Substitutions in an antibody Fv against a Thermogladius DUF2258 protein

Target, a DUF2258 domain-containing protein, possibly just one domain of it: MSVVKTGPVRLSGYAIKLRKVVNASVSTALKNRPEVSKKDVQKKVNEVLTNLNRVIYQVLVEKYMAPKDAIVNIELEYELVDTEFKIKNLKVDLYELNTSISEEATAELKKILEIGA

Starting Fv: VH: DVQLQESGPSLVKPSQTLSLTCSVTGDSVTSRGWSWIRKFPGNRLEYMGYVLKGGLTFYNPSLKSRISITRDTSKNQYYLDLNSVTTEDTATYYCANNFLDYWGQGTLVTVSA VL: DIVLTQSPATLSVTPGNSVSLSCRASQSIDKYLHWYQQKSHESPRLLIKFADDLESGIPSRFSGSGSGTDFTLSINSVETEDFGMYFCQQGLEPPLTFGGGTKLEIK

In silico complex, binder last:
């Protein structure tokens, strides 16, 4: 059972980042499993991630109308059994600008640092 | 092995709805995701949309509210409906799985008055 | 939308020679690039997935390379059955898009 996180990335780049972090995690997991075909695992990972990326896009971009420059963090828990790559859990964090808090914090920091008016 | 076959009219009049059927054999229509692709005269391919294994759909924005993709598990088929067609919708229509490694033979649909 | 530009539009070759077909993406698509062959009166056939993964049953004279924005399909020692259209397709993000194609024809 392994967990990977993209960390905060733009919605326009989540699929690329997700593939990178999953491939790195799988590569590490396979170091101790020389009997498992790396090519076969990679083929399965590519198929599973292709489908997952389409579902994520449909939900975030189409259903919830998130802009492509929005920031997301995707956390994926997976299991690797022989050459099978199975998603066990998924968490998606969608970040938005909090204008009210941002403006208040900016004003307070400028006051503390004696910047501007 | 999975096999796909398109069926439907070869001629449709402008403003009508183009309705096509893809018959799936060798697998359940609910066990995979399925796509519709079309090829225009001049060899330009367009990915029209897809349905995921779980039933969620995606439609190319160029087709917006004109397109619908549905499934019928009892007949093991999935469908394309394209509303309000014009002569610009004349194309060869293909059904395929979402990974595009299985394709139907294609069916030419001409939109003409 | 991610635009895929294929070049050349037409490539004339004598059987036995080798060729390379180009596909360029308008933004990075990583390895999410797939290659298809379509002969006259046939459906498209998947040749290569994820830029360089040769599909089962495809002859080894076909190979792919690239990542990011620049991709190449290579055919070593072209055979007469290889003539037809070649398309690239991006699978990174909807709307999924195809390149304009390269026609491979006999010289």

The site is mostly helical. The heavy chain (HC) sits against target Glu47 through Gln58, while the light chain (LC) covers Ile16, Arg19, Lys43, Asn46, Asn53, Tyr57 and a loop residue, Lys68. Antibody residues are marked HC or LC and numbered sequentially along each chain; unmarked residues are the target's. Every structure and binding call here is predicted, not measured. The baseline is the best design so far.

HC p.Leu52Glu, p.Phe58Leu and p.Phe99Gln are worth a look, because together they sharply impair predicted binding. The original side chains rest on Arg54 and Val55, Tyr57, and Glu47 and Thr50, respectively. No reliable pose emerges, perhaps because so much hydrophobic surface goes at once.

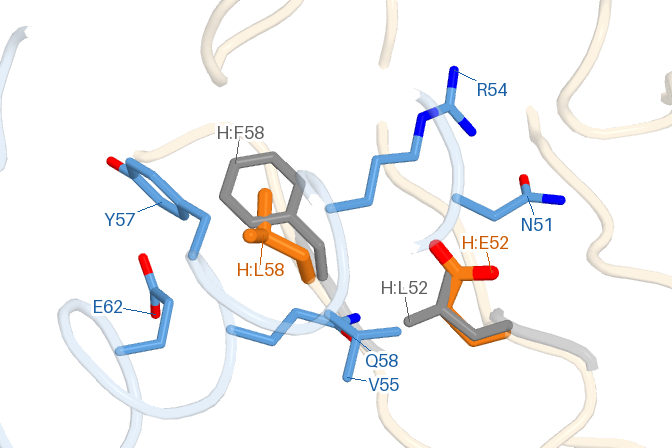
HC p.Phe58Leu and p.Leu52Glu near Arg54, Val55 and Tyr57, with old side chains gray, new ones orange and target residues blue. In every panel, a dashed line is a polar contact in that particular model; only those that persist from model to model count as bonds in the text.

Next come HC p.Leu56Met, p.Asn98Leu and p.Phe99Asn, and the modelled verdict is destabilizing for binding. HC Leu56 only grazes the target, but HC Asn98 makes a backbone hydrogen bond with Arg54. The variant's placement is uncertain; swapping polar and greasy character in CDR-H3 is a plausible cause.

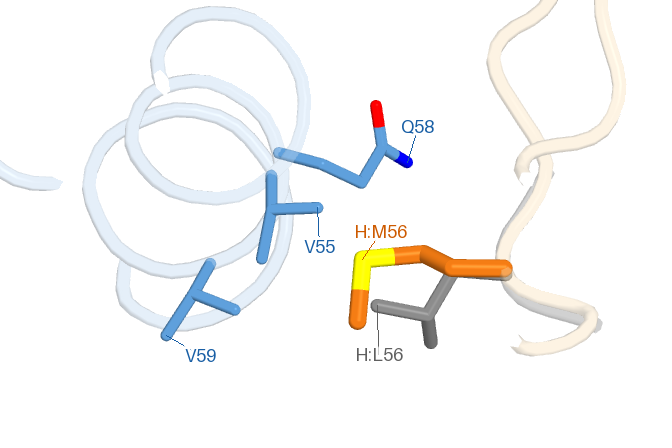
HC p.Leu56Met beside Val55, Gln58 and Val59.

Checked in silico, HC p.Leu52Ile and p.Phe58Leu with LC p.Glu93Gln look like a major downgrade, with no dependable pose. Isoleucine branches differently against Val55, leucine offers Tyr57 no ring, and glutamine cannot keep the salt bridge to Lys68. Any could matter.

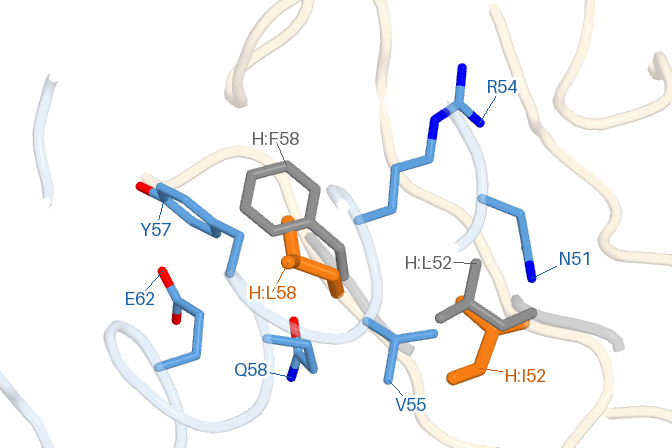
HC p.Phe58Leu and p.Leu52Ile, overlaid on the baseline pose, near Arg54, Val55 and Tyr57.

HC p.Leu52Trp with LC p.Phe50Tyr greatly weakens predicted binding. The complex cannot be placed with confidence, so I can only guess that the indole crowds Arg54 and Val55, or that the added hydroxyl fits poorly near Asn46.

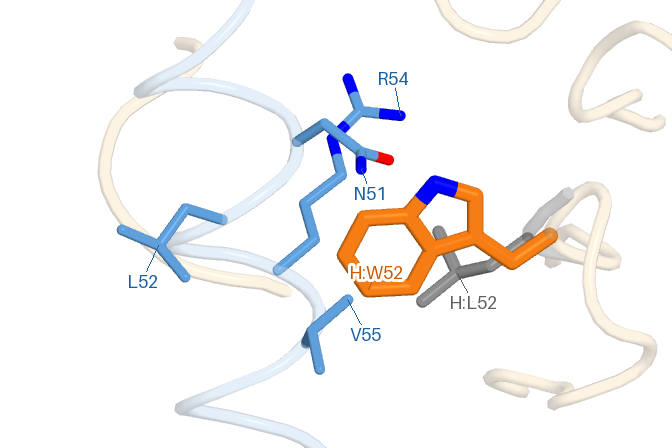
HC p.Leu52Trp, overlaid on the baseline pose, near Arg54 and Val55.

For HC p.Asn98Asp with LC p.Leu92Ala and p.Pro94Asn, the computed verdict is strongly destabilizing, and the pose is unsettled. Alanine has less reach toward Ile16, and losing the proline that lies on Tyr57 may loosen CDR-L3.

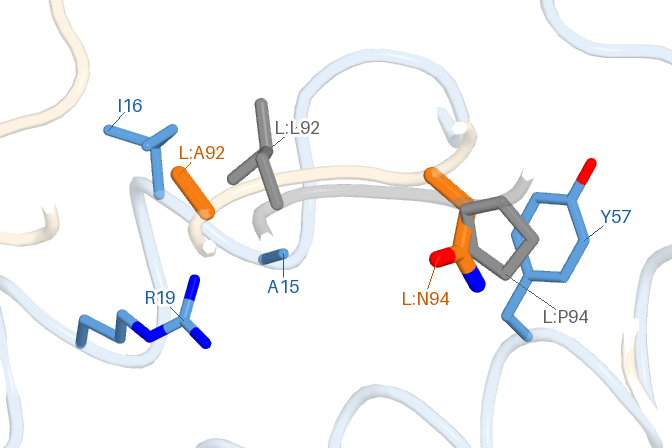
LC p.Pro94Asn and p.Leu92Ala near Ile16 and Tyr57.

In silico, HC p.Asn98Asp with LC p.Ser28Asp looks like an upgrade. HC Asp98 keeps the backbone hydrogen bond with Arg54, and LC Asp28 settles against Ile16, which serine hardly reached. Negative charge plausibly suits this basic surface. Both carry forward, making the LC substitutions likelier culprits in the previous variant.

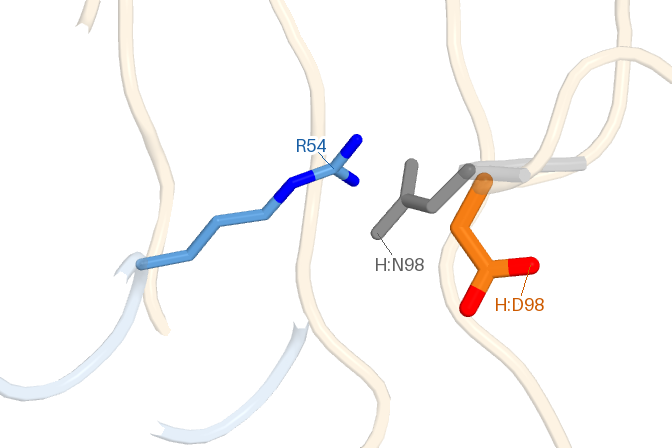
HC p.Asn98Asp beside Arg54.

HC p.Asp98Gly with LC p.Tyr32Asn badly impairs predicted binding, leaving no trustworthy pose. Glycine removes the acid near Arg54, and asparagine is probably too short to both cover Arg19 and hydrogen-bond to Asn53 as the tyrosine does.

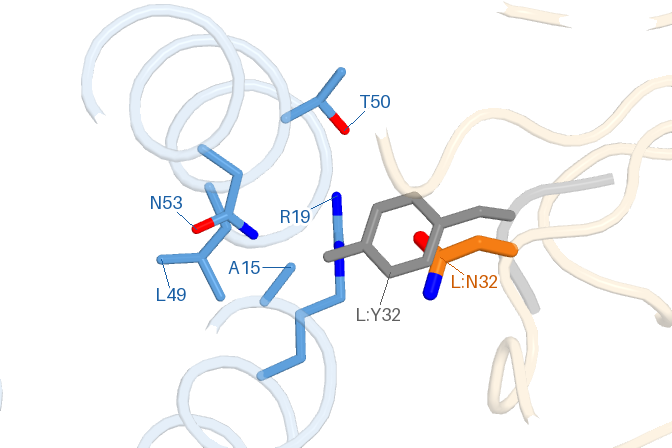
LC p.Tyr32Asn near Arg19, Thr50 and Asn53.

With LC p.Asp28Asn and p.Asp53Phe, the modelled verdict is stabilizing. LC Asn28 stays on Ile16. LC Phe53 gives up a salt bridge to Lys43 but spreads across Lys39, Gln42 and Lys43, whose long carbon stems can suit a ring. LC Glu55 takes over pairing with Lys43, and LC Phe50 gains Glu47. This becomes the baseline.

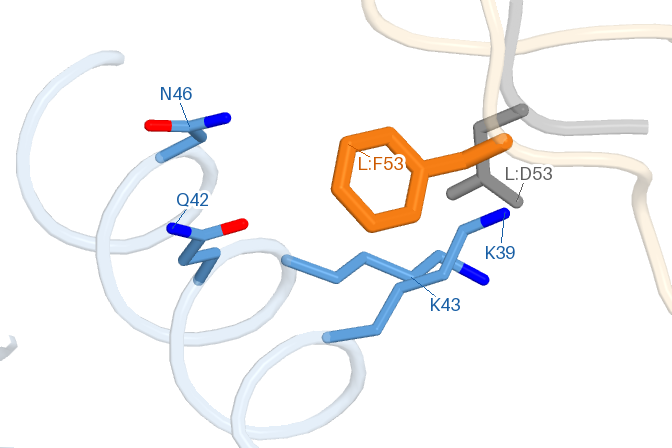
LC p.Asp53Phe with Lys39, Gln42 and Lys43.

Run computationally, HC p.Leu56Ile with LC p.Asn28Tyr and p.Leu96Ile looks like a steep downgrade. Each position keeps its partner: Gln58, Ile16 and, faintly, Arg54. However, LC Asp30 leaves Ile16 and LC Tyr32 loses its hydrogen bond to Asn53, suggesting a disturbed CDR-L1.

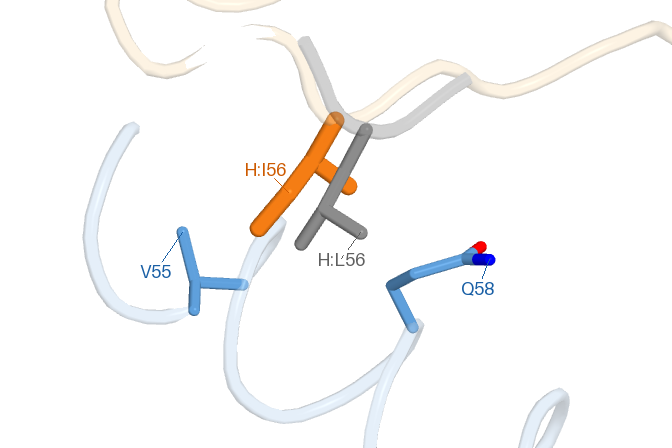
HC p.Leu56Ile beside Val55 and Gln58.

HC p.Phe58Trp with LC p.Leu96Trp lowers predicted binding. Both replace residues making only glancing contact in this baseline: HC Trp58 hydrogen-bonds to Glu62, and LC Trp96 leans on Arg54. But HC Leu52 comes off Arg54 and Val55, and LC Asn28 off Ile16, so the bulk may cost fit elsewhere.

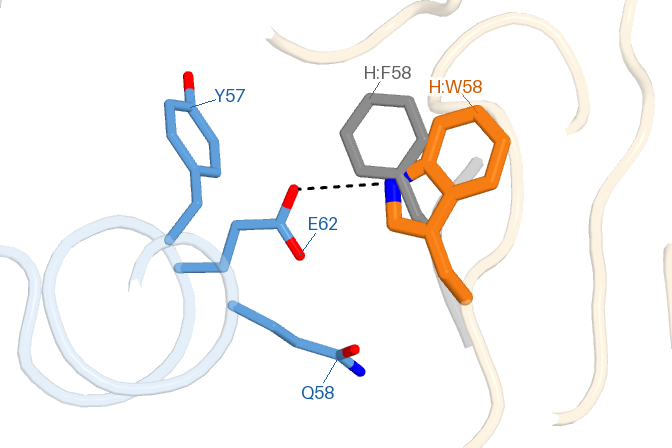
HC p.Phe58Trp near Tyr57, Gln58 and Glu62.

For LC p.Glu93Phe and p.Pro94Val, the computed verdict is heavily destabilizing, without a credible pose. LC Glu93 only brushes Tyr57 and Lys68 here, while LC Pro94 sits on Tyr57. Losing the proline's rigidity could matter, as could losing the acid.

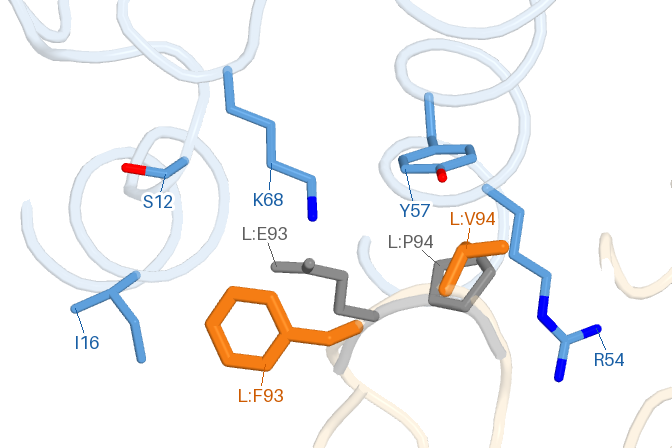
LC p.Glu93Phe and p.Pro94Val near Tyr57 and Lys68.

Checked in silico, LC p.Asn28Asp, p.Leu92Ile and p.Leu96Trp look like a large downgrade. LC Asp28 gains a salt bridge to Lys20, LC Ile92 adds Ala15, LC Trp96 covers Thr50 and Arg54, and HC Asp98 pairs with Arg54. Those gains don't explain the result, though the LC Tyr32 hydrogen bond to Asn53 disappears again.

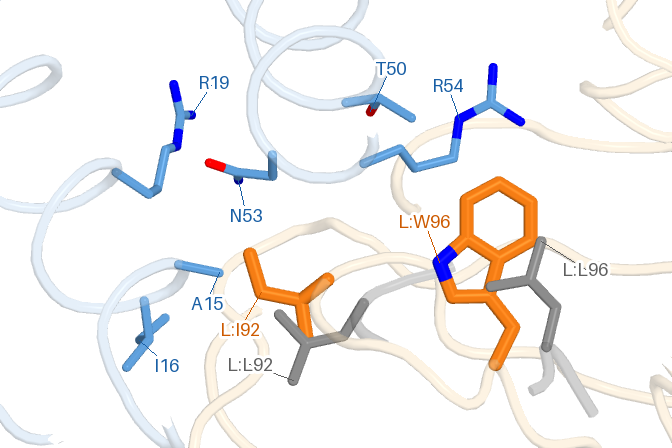
LC p.Leu92Ile and p.Leu96Trp near Ala15, Ile16, Thr50 and Arg54.

HC p.Thr57Gly and p.Phe99Leu with LC p.Asp30Asn severely impair predicted binding, and no pose is convincing. Glycine may loosen the backbone hydrogen bond with Gln58, leucine removes the ring over Glu47 and Thr50, and asparagine forfeits the salt bridge to Arg19.

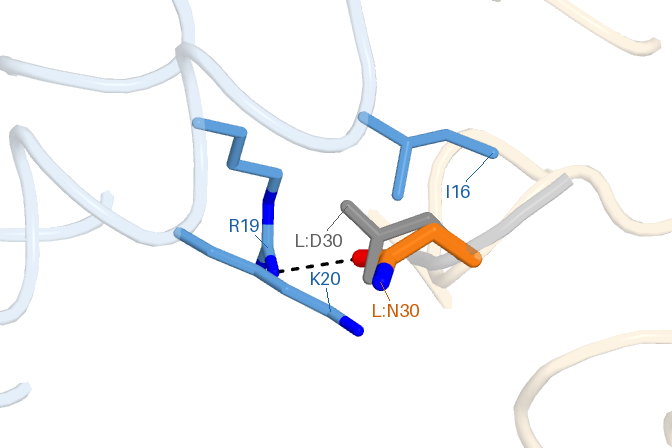
LC p.Asp30Asn near Ile16, Arg19 and Lys20.

On HC p.Tyr50Lys with LC p.Lys31Asp, the modelled verdict is strongly destabilizing. The originals lie against Arg54 and Arg19, respectively. The variant's pose is unreliable, but putting a positive charge in place of a ring beside arginine seems the likelier problem.

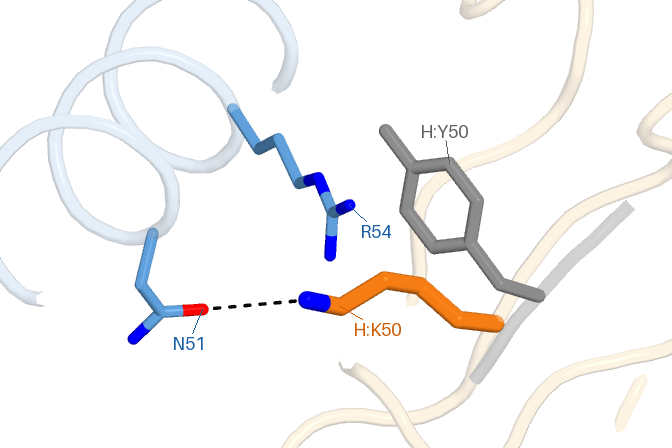
HC p.Tyr50Lys near Asn51 and Arg54.

In silico, HC p.Phe58Trp with LC p.Gly91Met and p.Leu96Trp looks like an upgrade. The tryptophans alone fared worse against this same baseline, so the methionine makes the difference in this setting. It reaches Thr50, where glycine had no steady contact, probably filling a gap. LC Trp96 covers Thr50 and Arg54, while HC Trp58 rests on Gln58 and hydrogen-bonds to Glu62. HC Leu52 loses its packing, but HC Phe99 gains Arg54 and HC Asp98 trades its backbone hydrogen bond for a salt bridge there. All three substitutions carry forward.

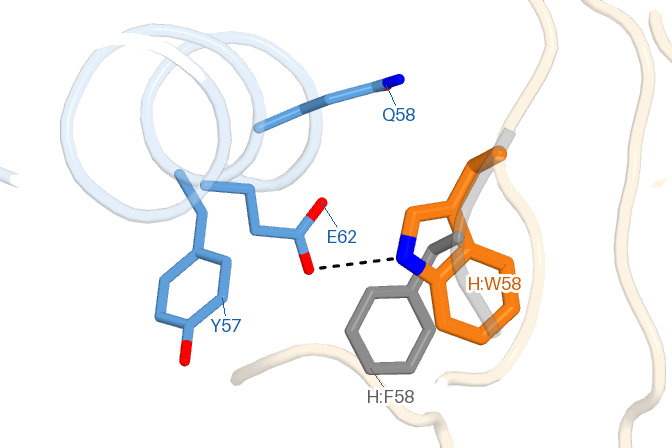
HC p.Phe58Trp with Tyr57, Gln58 and Glu62.

HC p.Trp58Met with LC p.Lys31Val leaves predicted binding about level, so the baseline stands. HC Met58 lies along Tyr57, Gln58 and Glu62 without the hydrogen bond, LC Val31 still meets Arg19, and LC Trp96 slips off Thr50. Nonpolar contact apparently suffices at both substituted positions.

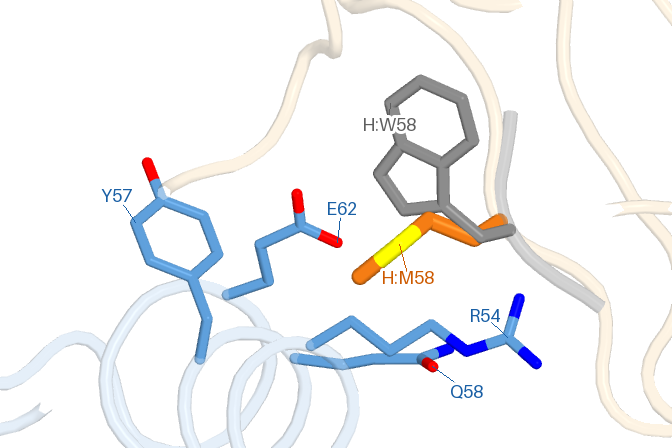
HC p.Trp58Met near Tyr57, Gln58 and Glu62.

For HC p.Leu52Tyr with LC p.Leu92Val, the computed verdict is sharply destabilizing. HC Tyr52 presses on Val55, while LC Val92 remains marginal near Ile16. HC Asp98 reverts from salt bridge to backbone hydrogen bond, and HC Phe99 leaves Arg54 for Glu47. The looser hold on Arg54 may outweigh a new hydrogen bond from LC Tyr32 to the Ala15 backbone.

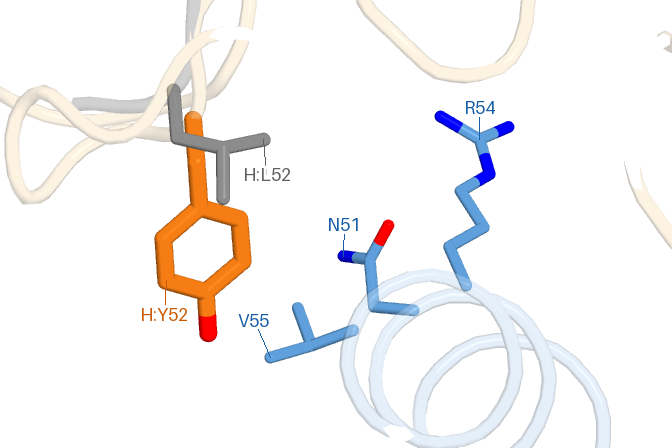
HC p.Leu52Tyr near Arg54 and Val55.

Modelled together, LC p.Lys31Pro and p.Tyr32Pro look like a big downgrade. Both prolines touch Arg19, but the tyrosine's contacts with Thr50 and Asn53 vanish. The Fv shifts, with LC Asn28 leaving Ile16 and LC Trp96 leaving Thr50. Consecutive prolines probably distort CDR-L1.

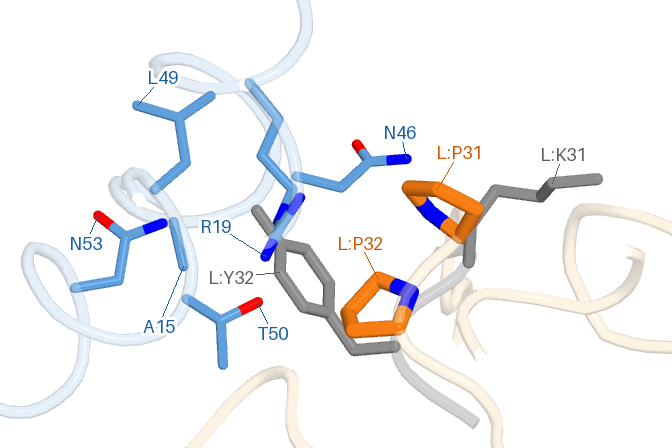
LC p.Tyr32Pro and p.Lys31Pro near Arg19, Thr50 and Asn53.

The best design overall carries HC p.Phe58Trp and p.Asn98Asp with LC p.Ser28Asn, p.Asp53Phe, p.Gly91Met and p.Leu96Trp. It is predicted to bind far better than the start, with a confidently modelled interface.

Final Fv: VH: DVQLQESGPSLVKPSQTLSLTCSVTGDSVTSRGWSWIRKFPGNRLEYMGYVLKGGLTWYNPSLKSRISITRDTSKNQYYLDLNSVTTEDTATYYCANDFLDYWGQGTLVTVSA VL: DIVLTQSPATLSVTPGNSVSLSCRASQNIDKYLHWYQQKSHESPRLLIKFADFLESGIPSRFSGSGSGTDFTLSINSVETEDFGMYFCQQMLEPPWTFGGGTKLEIK

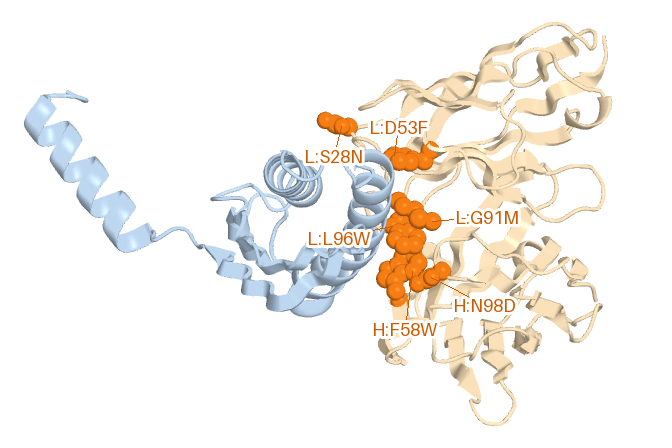
The whole final complex, with the target pale blue, the Fv pale orange and side chains that differ from the start as orange spheres.

The predictions favor enclosing Thr50 and Arg54 with large nonpolar or aromatic side chains (HC Tyr50 and Phe99, LC Met91 and Trp96), plus an acid at HC 98 for the arginine. Around Ile16, Arg19 and Asn53, they favor LC Asp30 for charge pairing and LC Tyr32 for packing and hydrogen bonding. Toward the edges, they favor a ring at LC 53 across Lys39 to Lys43, LC Pro94 on Tyr57, and tryptophan or methionine at HC 58 along Gln58. LC Lys49, Glu55 and Glu93 supply opposite charges for Glu47, Lys43 and Lys68.

Since substitutions came in groups, the cautions are inferences: avoid replacing HC Leu52, HC Phe99, LC Leu92 or LC Pro94, adding positive charge beside Arg54, or installing both tryptophans without LC Met91. Be wary, too, of gaining contacts at the expense of the hydrogen bond between LC Tyr32 and Asn53, because variants that lose it are predicted to bind much worse.